A phenylalanine sits on a strand of the target, a PqqD family protein from Bacillus, offering a binder both an aromatic ring to cover and a backbone to pair with.

Target sequence: MDISVNKDVIVYEENNEIILVNMIKNNFYALDHTGSEIWKKIELLSEVTKIIDSIFQEFDGEREVIKNEIMDFIFNLEKAGVIEIDK

Starting minibinder, 92 residues: NSFMIGGESLEALFEEILKALKEKRGYTDEEAEEARRQFDELKRAYEEAVAKGLSREEIKEELRPFRPLLKIIHDYLREKMEEEREERRRQQ

That residue is target Phe28. The binder's N-terminal segment initially runs alongside it, while the binder's second and third helices cover the neighboring strands. All structures and outcomes here are computed predictions, with no experimental check. Each variant carries replacements in the binder and is compared with the incumbent, the best design so far.

## Variant 1: positions 1 and 46

With glutamine in place of Asn1 and arginine in place of Tyr46, computed binding goes down. On the second helix, Tyr46 lies against target Asp8, Ile10, Met23 and Ile24. Arginine forms a salt bridge with Asp8 but leaves Met23 and Ile24, perhaps a poor trade for nonpolar contact. Position 1 hardly meets the target either way.

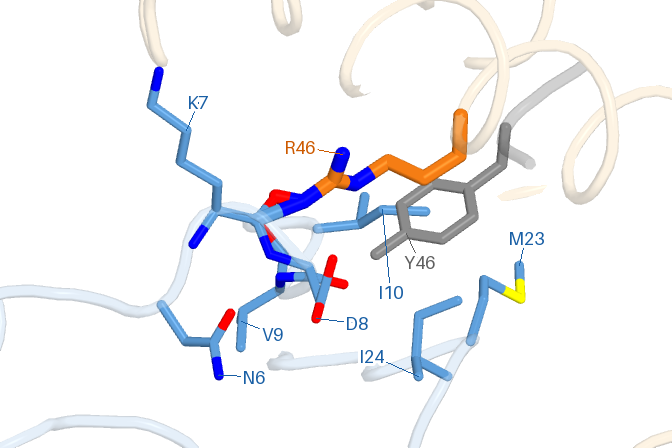
Arginine (orange) in place of Tyr46 (gray), with target residues in blue, including Asp8, Ile10 and Met23. These views use one predicted model apiece and draw its polar contacts as dashes; the text follows the consensus of the predictions, so the two can differ.

## Variant 2: positions 5, 6 and 81

Threonine in place of Ile5, asparagine in place of Gly6 and arginine in place of Met81 are together expected to hurt. Thr5 keeps the backbone hydrogen bond to target Ala30, and Asn6 meets target Tyr29. On the third helix, Arg81 exchanges packing against target Ala30 and Leu31 for a salt bridge with Glu17. These contacts single out no cause.

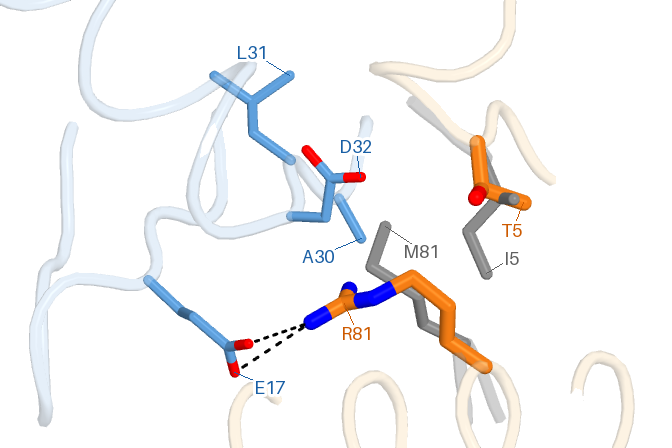
Arginine in place of Met81 and threonine in place of Ile5, near target Glu17, Ala30 and Asp32.

## Variant 3: positions 1, 3 and 4

Valine in place of Asn1, leucine in place of Phe3 and isoleucine in place of Met4 are predicted to be neutral, so the incumbent stays. The segment slides by two residues, and Leu3 pairs with target Ala30, formerly the partner of binder Ile5. Backbone hydrogen bonds need no particular side chain, which may let one alignment, or register, substitute for another.

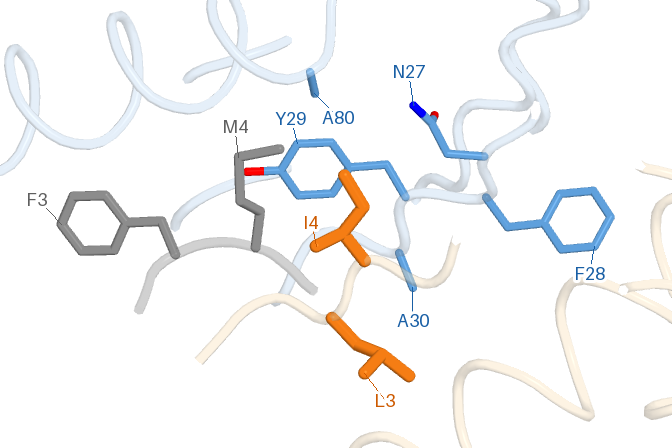
Leucine in place of Phe3 and isoleucine in place of Met4, near target Tyr29 and Ala30, with the old binder overlaid on the new pose.

## Variant 4: positions 3, 8 and 13

For glutamine in place of Phe3, aspartate in place of Glu8 and methionine in place of Leu13, the predicted effect is negative. Gln3 retains the backbone bond to target Asp32 but loses the ring's contacts with Thr34, Ile38 and Glu69, a plausible cost. Asp8 draws back from target Asn27, while Met13 still covers target Phe28.

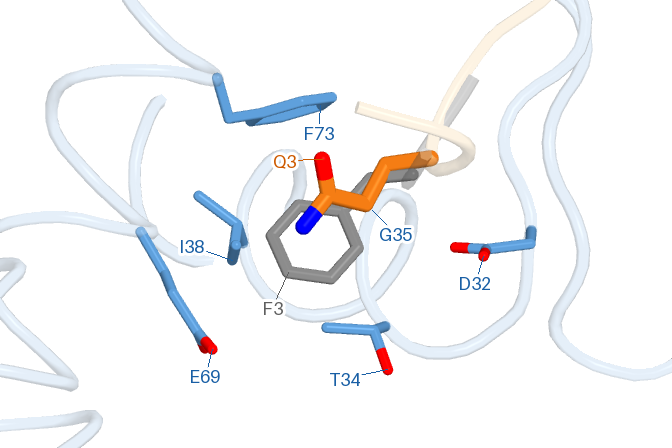
Glutamine in place of Phe3, beside target Asp32, Ile38 and Phe73.

## Variant 5: positions 13, 38 and 74

Serine in place of Leu13, threonine in place of Gln38 and valine in place of His74 leave computed binding about level and are not kept. Ser13 gives up target Phe28, and Val74 keeps target Ile19 but loses Tyr12, Glu14 and Glu17. Position 38 has no lasting target contact. The binder adopts a different pose, which may offset the losses.

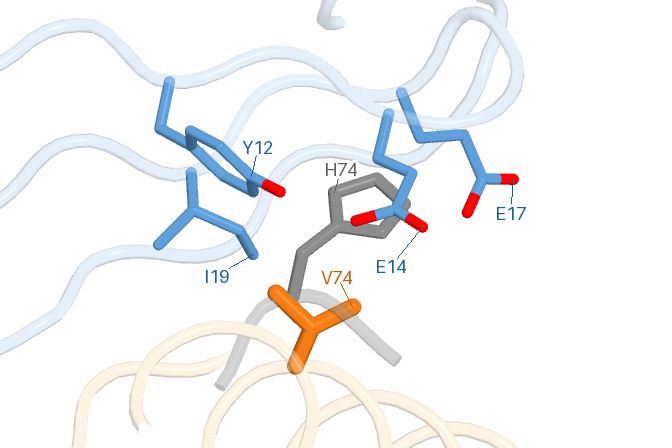
Valine in place of His74, with target Tyr12, Glu14, Glu17 and Ile19.

## Variant 6: positions 2, 46 and 50

With isoleucine in place of Ser2, phenylalanine in place of Tyr46 and glutamate in place of Val50, the design is predicted to bind more tightly and becomes the incumbent. Ile2 settles against target Thr34, Ile38 and Phe73, partly taking over from binder Phe3. Phe46 loses tyrosine's hydrogen bond to the target Asp8 backbone but preserves its packing. Glu50 brings a like charge near Asp8, so the nonpolar replacements seem likelier contributors, though none is tested alone.

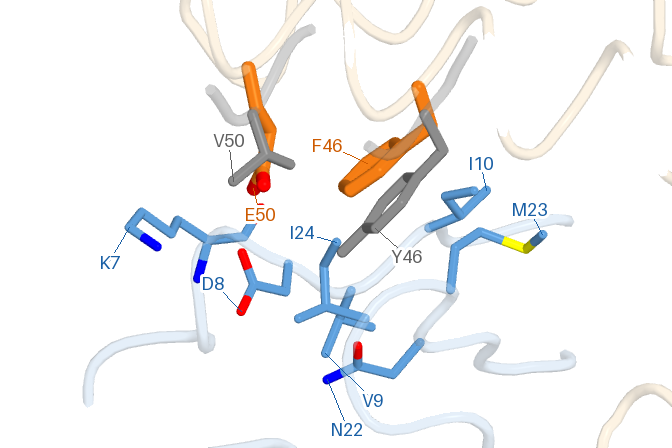
Phenylalanine in place of Tyr46 and glutamate in place of Val50, near target Asp8, Ile10 and Met23.

## Variant 7: positions 3 and 10

Valine in place of Phe3 and arginine in place of Leu10 send computed binding sharply down. Leu10 rests on target Val21, Met23, Asn26 and Phe28, whereas arginine keeps only Asn26. The pose shifts, pairing Val3 with target Ala30. A charged side chain probably suits leucine's largely hydrophobic patch poorly.

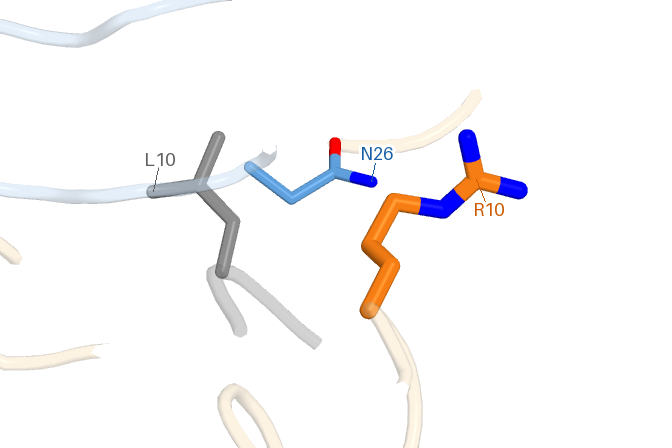
Arginine in place of Leu10, beside target Asn26, with the old binder overlaid on the new pose.

## Variant 8: positions 67 and 77

Lysine in place of Arg67 and histidine in place of Leu77, both on the third helix, are predicted to be strongly deleterious. Lys67 still touches target Tyr12. His77 retains target Phe28 and Ala30 but loses Ile19, suggesting that a polar ring fits this nonpolar surface badly. Binder Ile2 also loses its packing.

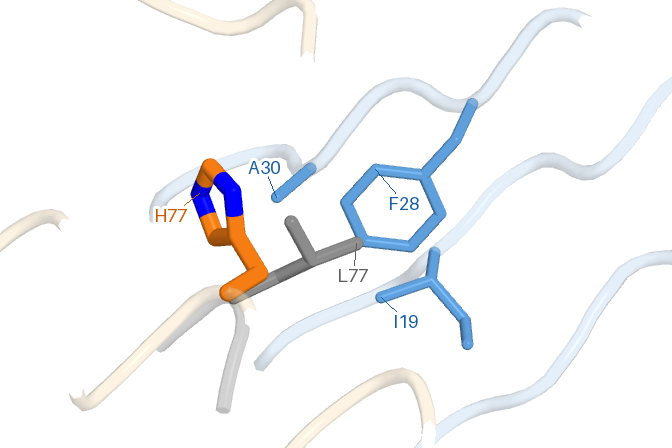
Histidine in place of Leu77, with target Ile19, Phe28 and Ala30.

## Variant 9: positions 7 and 81

Given aspartate in place of Gly7 and arginine in place of Met81, the design is predicted to bind more weakly. Asp7 loses glycine's backbone bond to target Phe28, and binder Phe3 loses its hydrogen bonds to target Asp32. Arg81 again reaches target Glu17. The frayed backbone pairing is a likely explanation.

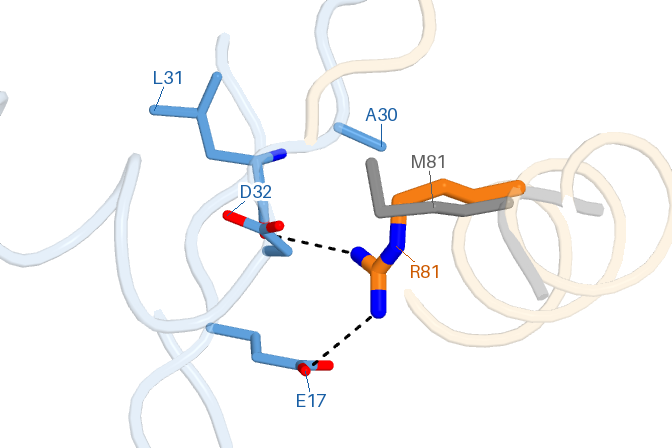
Arginine in place of Met81, among target Glu17, Leu31 and Asp32.

## Variant 10: positions 4 and 5

Leucine in place of Met4 and aspartate in place of Ile5 are expected to hurt. Met4 nestles among target Tyr29, Leu31, Phe73 and Leu77, but Leu4 moves to target Phe28. Asp5 loses the backbone bond to target Ala30. Aspartate generally favors extended strands less than isoleucine does, which may unsettle the pairing.

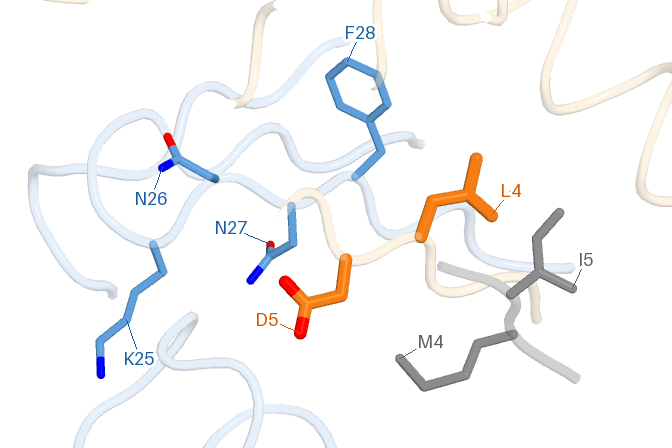
Leucine in place of Met4 and aspartate in place of Ile5, near target Lys25 through Phe28, with the old binder overlaid on the new pose.

## Variant 11: positions 6, 8 and 46

With valine in place of Gly6, asparagine in place of Glu8 and leucine in place of Phe46, the predicted effect is strongly negative. The pose shifts, pairing Val6 with target Ala30 and Asn8 with target Phe28, and binder Ile2 leaves its patch. Leu46 gains target Phe28 but loses Asp8 and Ile24. Either the displaced segment or the missing ring could be responsible.

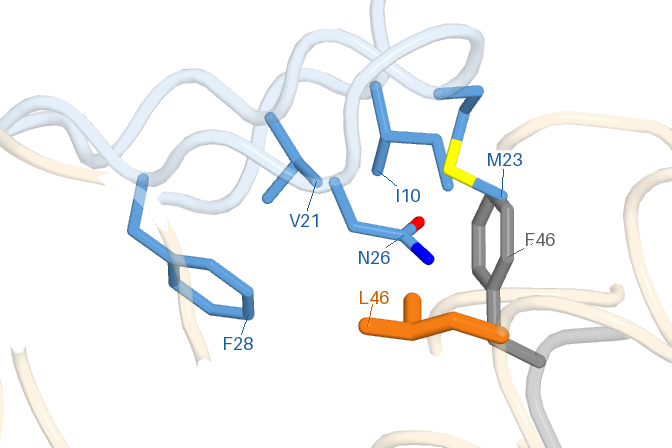
Leucine in place of Phe46, near target Ile10, Met23 and Phe28, with the old binder overlaid on the new pose.

## Variant 12: positions 13 and 81

Serine in place of Leu13 and arginine in place of Met81 are predicted to be beneficial, and both enter the incumbent. Ser13 largely releases target Phe28, and Arg81 trades target Ala30 and Leu31 for the Glu17 salt bridge.

The register moves by five residues: binder Glu8, Leu10, Ala12 and Phe14 now pair with target Asp32, Ala30, Phe28 and Asn26, respectively. Binder Phe3 reaches target Ile55 and Ile66. Both replacements appear earlier in variants that bring no gain, so the benefit seems to depend on context, perhaps on this rearrangement.

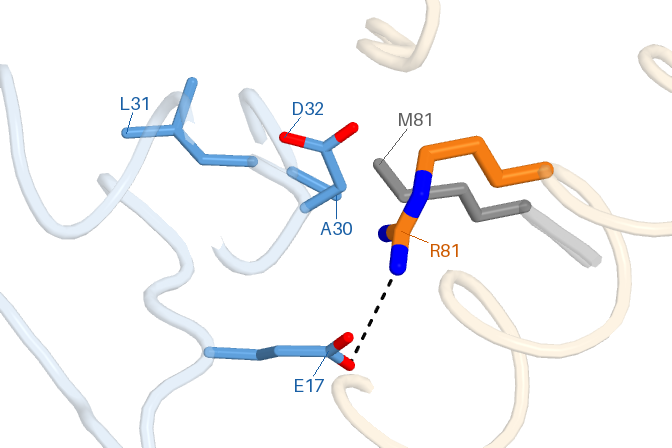
Arginine in place of Met81, with target Glu17, Ala30 and Asp32.

## Variant 13: positions 3, 13 and 50

With arginine in place of Phe3, leucine in place of Ser13 and valine in place of Glu50, computed binding goes down steeply. Leu13 returns to target Phe28, and Arg3 pairs with target Asp32, abandoning phenylalanine's hydrophobic patch. Val50 only grazes the target. Leucine may be drawing the segment back into its earlier register.

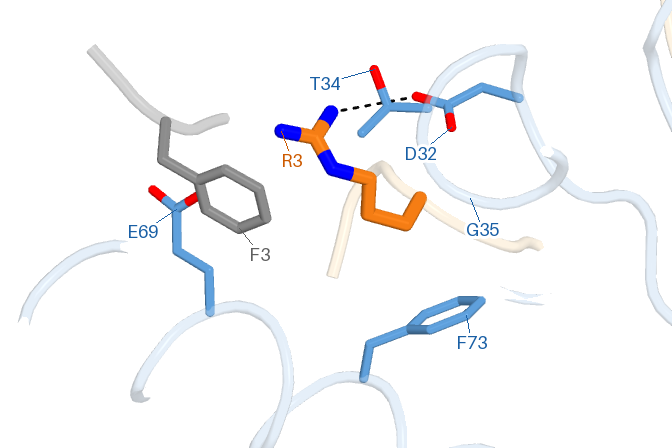
Arginine in place of Phe3, near target Asp32, Glu69 and Phe73, with the old binder overlaid on the new pose.

## Variant 14: positions 3 and 5

Arginine in place of Phe3 and phenylalanine in place of Ile5 are predicted to be neutral, and the incumbent stands. Arg3 loses target Ile38, Ile55, Phe59 and Ile66, while position 5, previously free, meets target Glu69. Unless Phe5 compensates, Phe3 appears dispensable in this pose, and arginine alone is unlikely to explain the preceding drop.

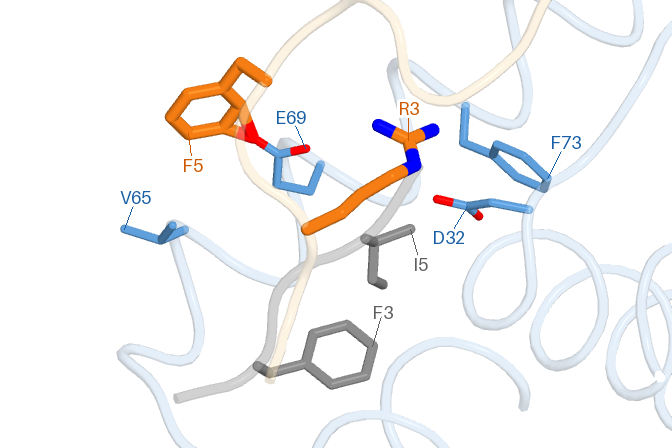
Phenylalanine in place of Ile5 and arginine in place of Phe3, near target Val65, Glu69 and Phe73, with the old binder overlaid on the new pose.

## Variant 15: positions 14, 70 and 73

Tyrosine in place of Phe14, methionine in place of Leu70 and lysine in place of Ile73 are expected to hurt severely. In the incumbent, Phe14 and Ile73 both touch target Phe28, and Leu70 meets target Tyr12. Adding a hydroxyl and a charge around Phe28 could be costly, but the variant cannot be placed reliably, so its contacts are unknown.

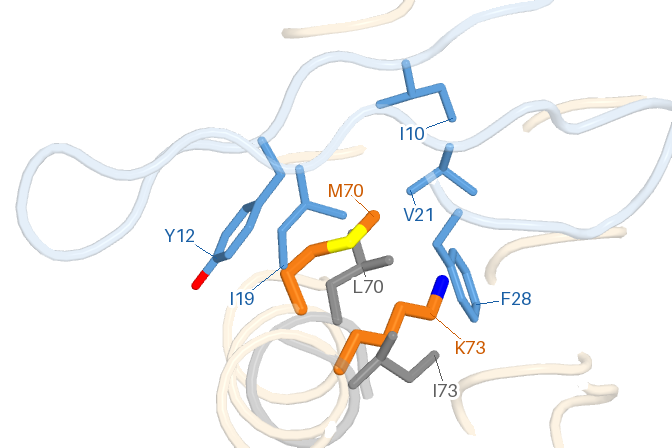
Methionine in place of Leu70 and lysine in place of Ile73, with target Tyr12, Ile19 and Phe28.

## Variant 16: positions 56 and 71

Lysine in place of Arg56 and arginine in place of Lys71 leave computed binding essentially unchanged, and neither is kept. Arg71 preserves the salt bridge with target Glu14. Lys56 loses contact with target Val5 and hydrogen bonds to the Asn6 and Val9 backbones, suggesting that these add little.

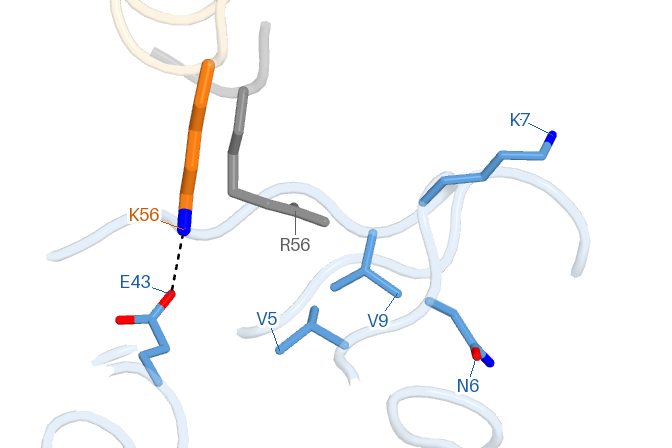
Lysine in place of Arg56, near target Val5, Asn6 and Val9.

## What the predictions favor

The best design is variant 12, predicted to bind far more tightly than the start. It carries Ile2, Phe46 and Glu50 from variant 6, plus Ser13 and Arg81.

Final sequence: NIFMIGGESLEASFEEILKALKEKRGYTDEEAEEARRQFDELKRAFEEAEAKGLSREEIKEELRPFRPLLKIIHDYLREKREEEREERRRQQ

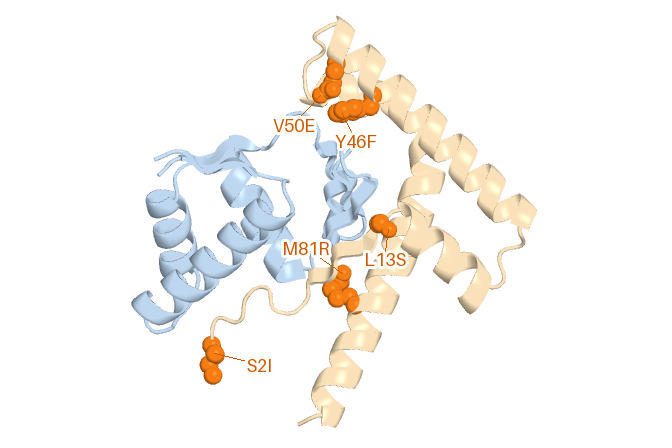
The final complex, with the target pale blue, the binder pale orange and side chains that differ from the start as orange spheres.

The predictions favor a binder that pairs its backbone with target Asn26 through Asp32, preferably using binder positions 8, 10, 12 and 14, with a small residue such as serine at 13. They favor nonpolar side chains at binder positions 14, 73 and 77 around target Phe28, and an aromatic ring at 46 against target Ile10 and Met23. Basic residues at binder positions 71 and 81 complement target Glu14 and Glu17, although a salt bridge does not assure a predicted gain.

Because the replacements come in groups, these preferences are inferences. The main things to avoid appear to be charged or polar side chains on the hydrophobic surface around target Phe28, and replacements that break the backbone pairing beside it.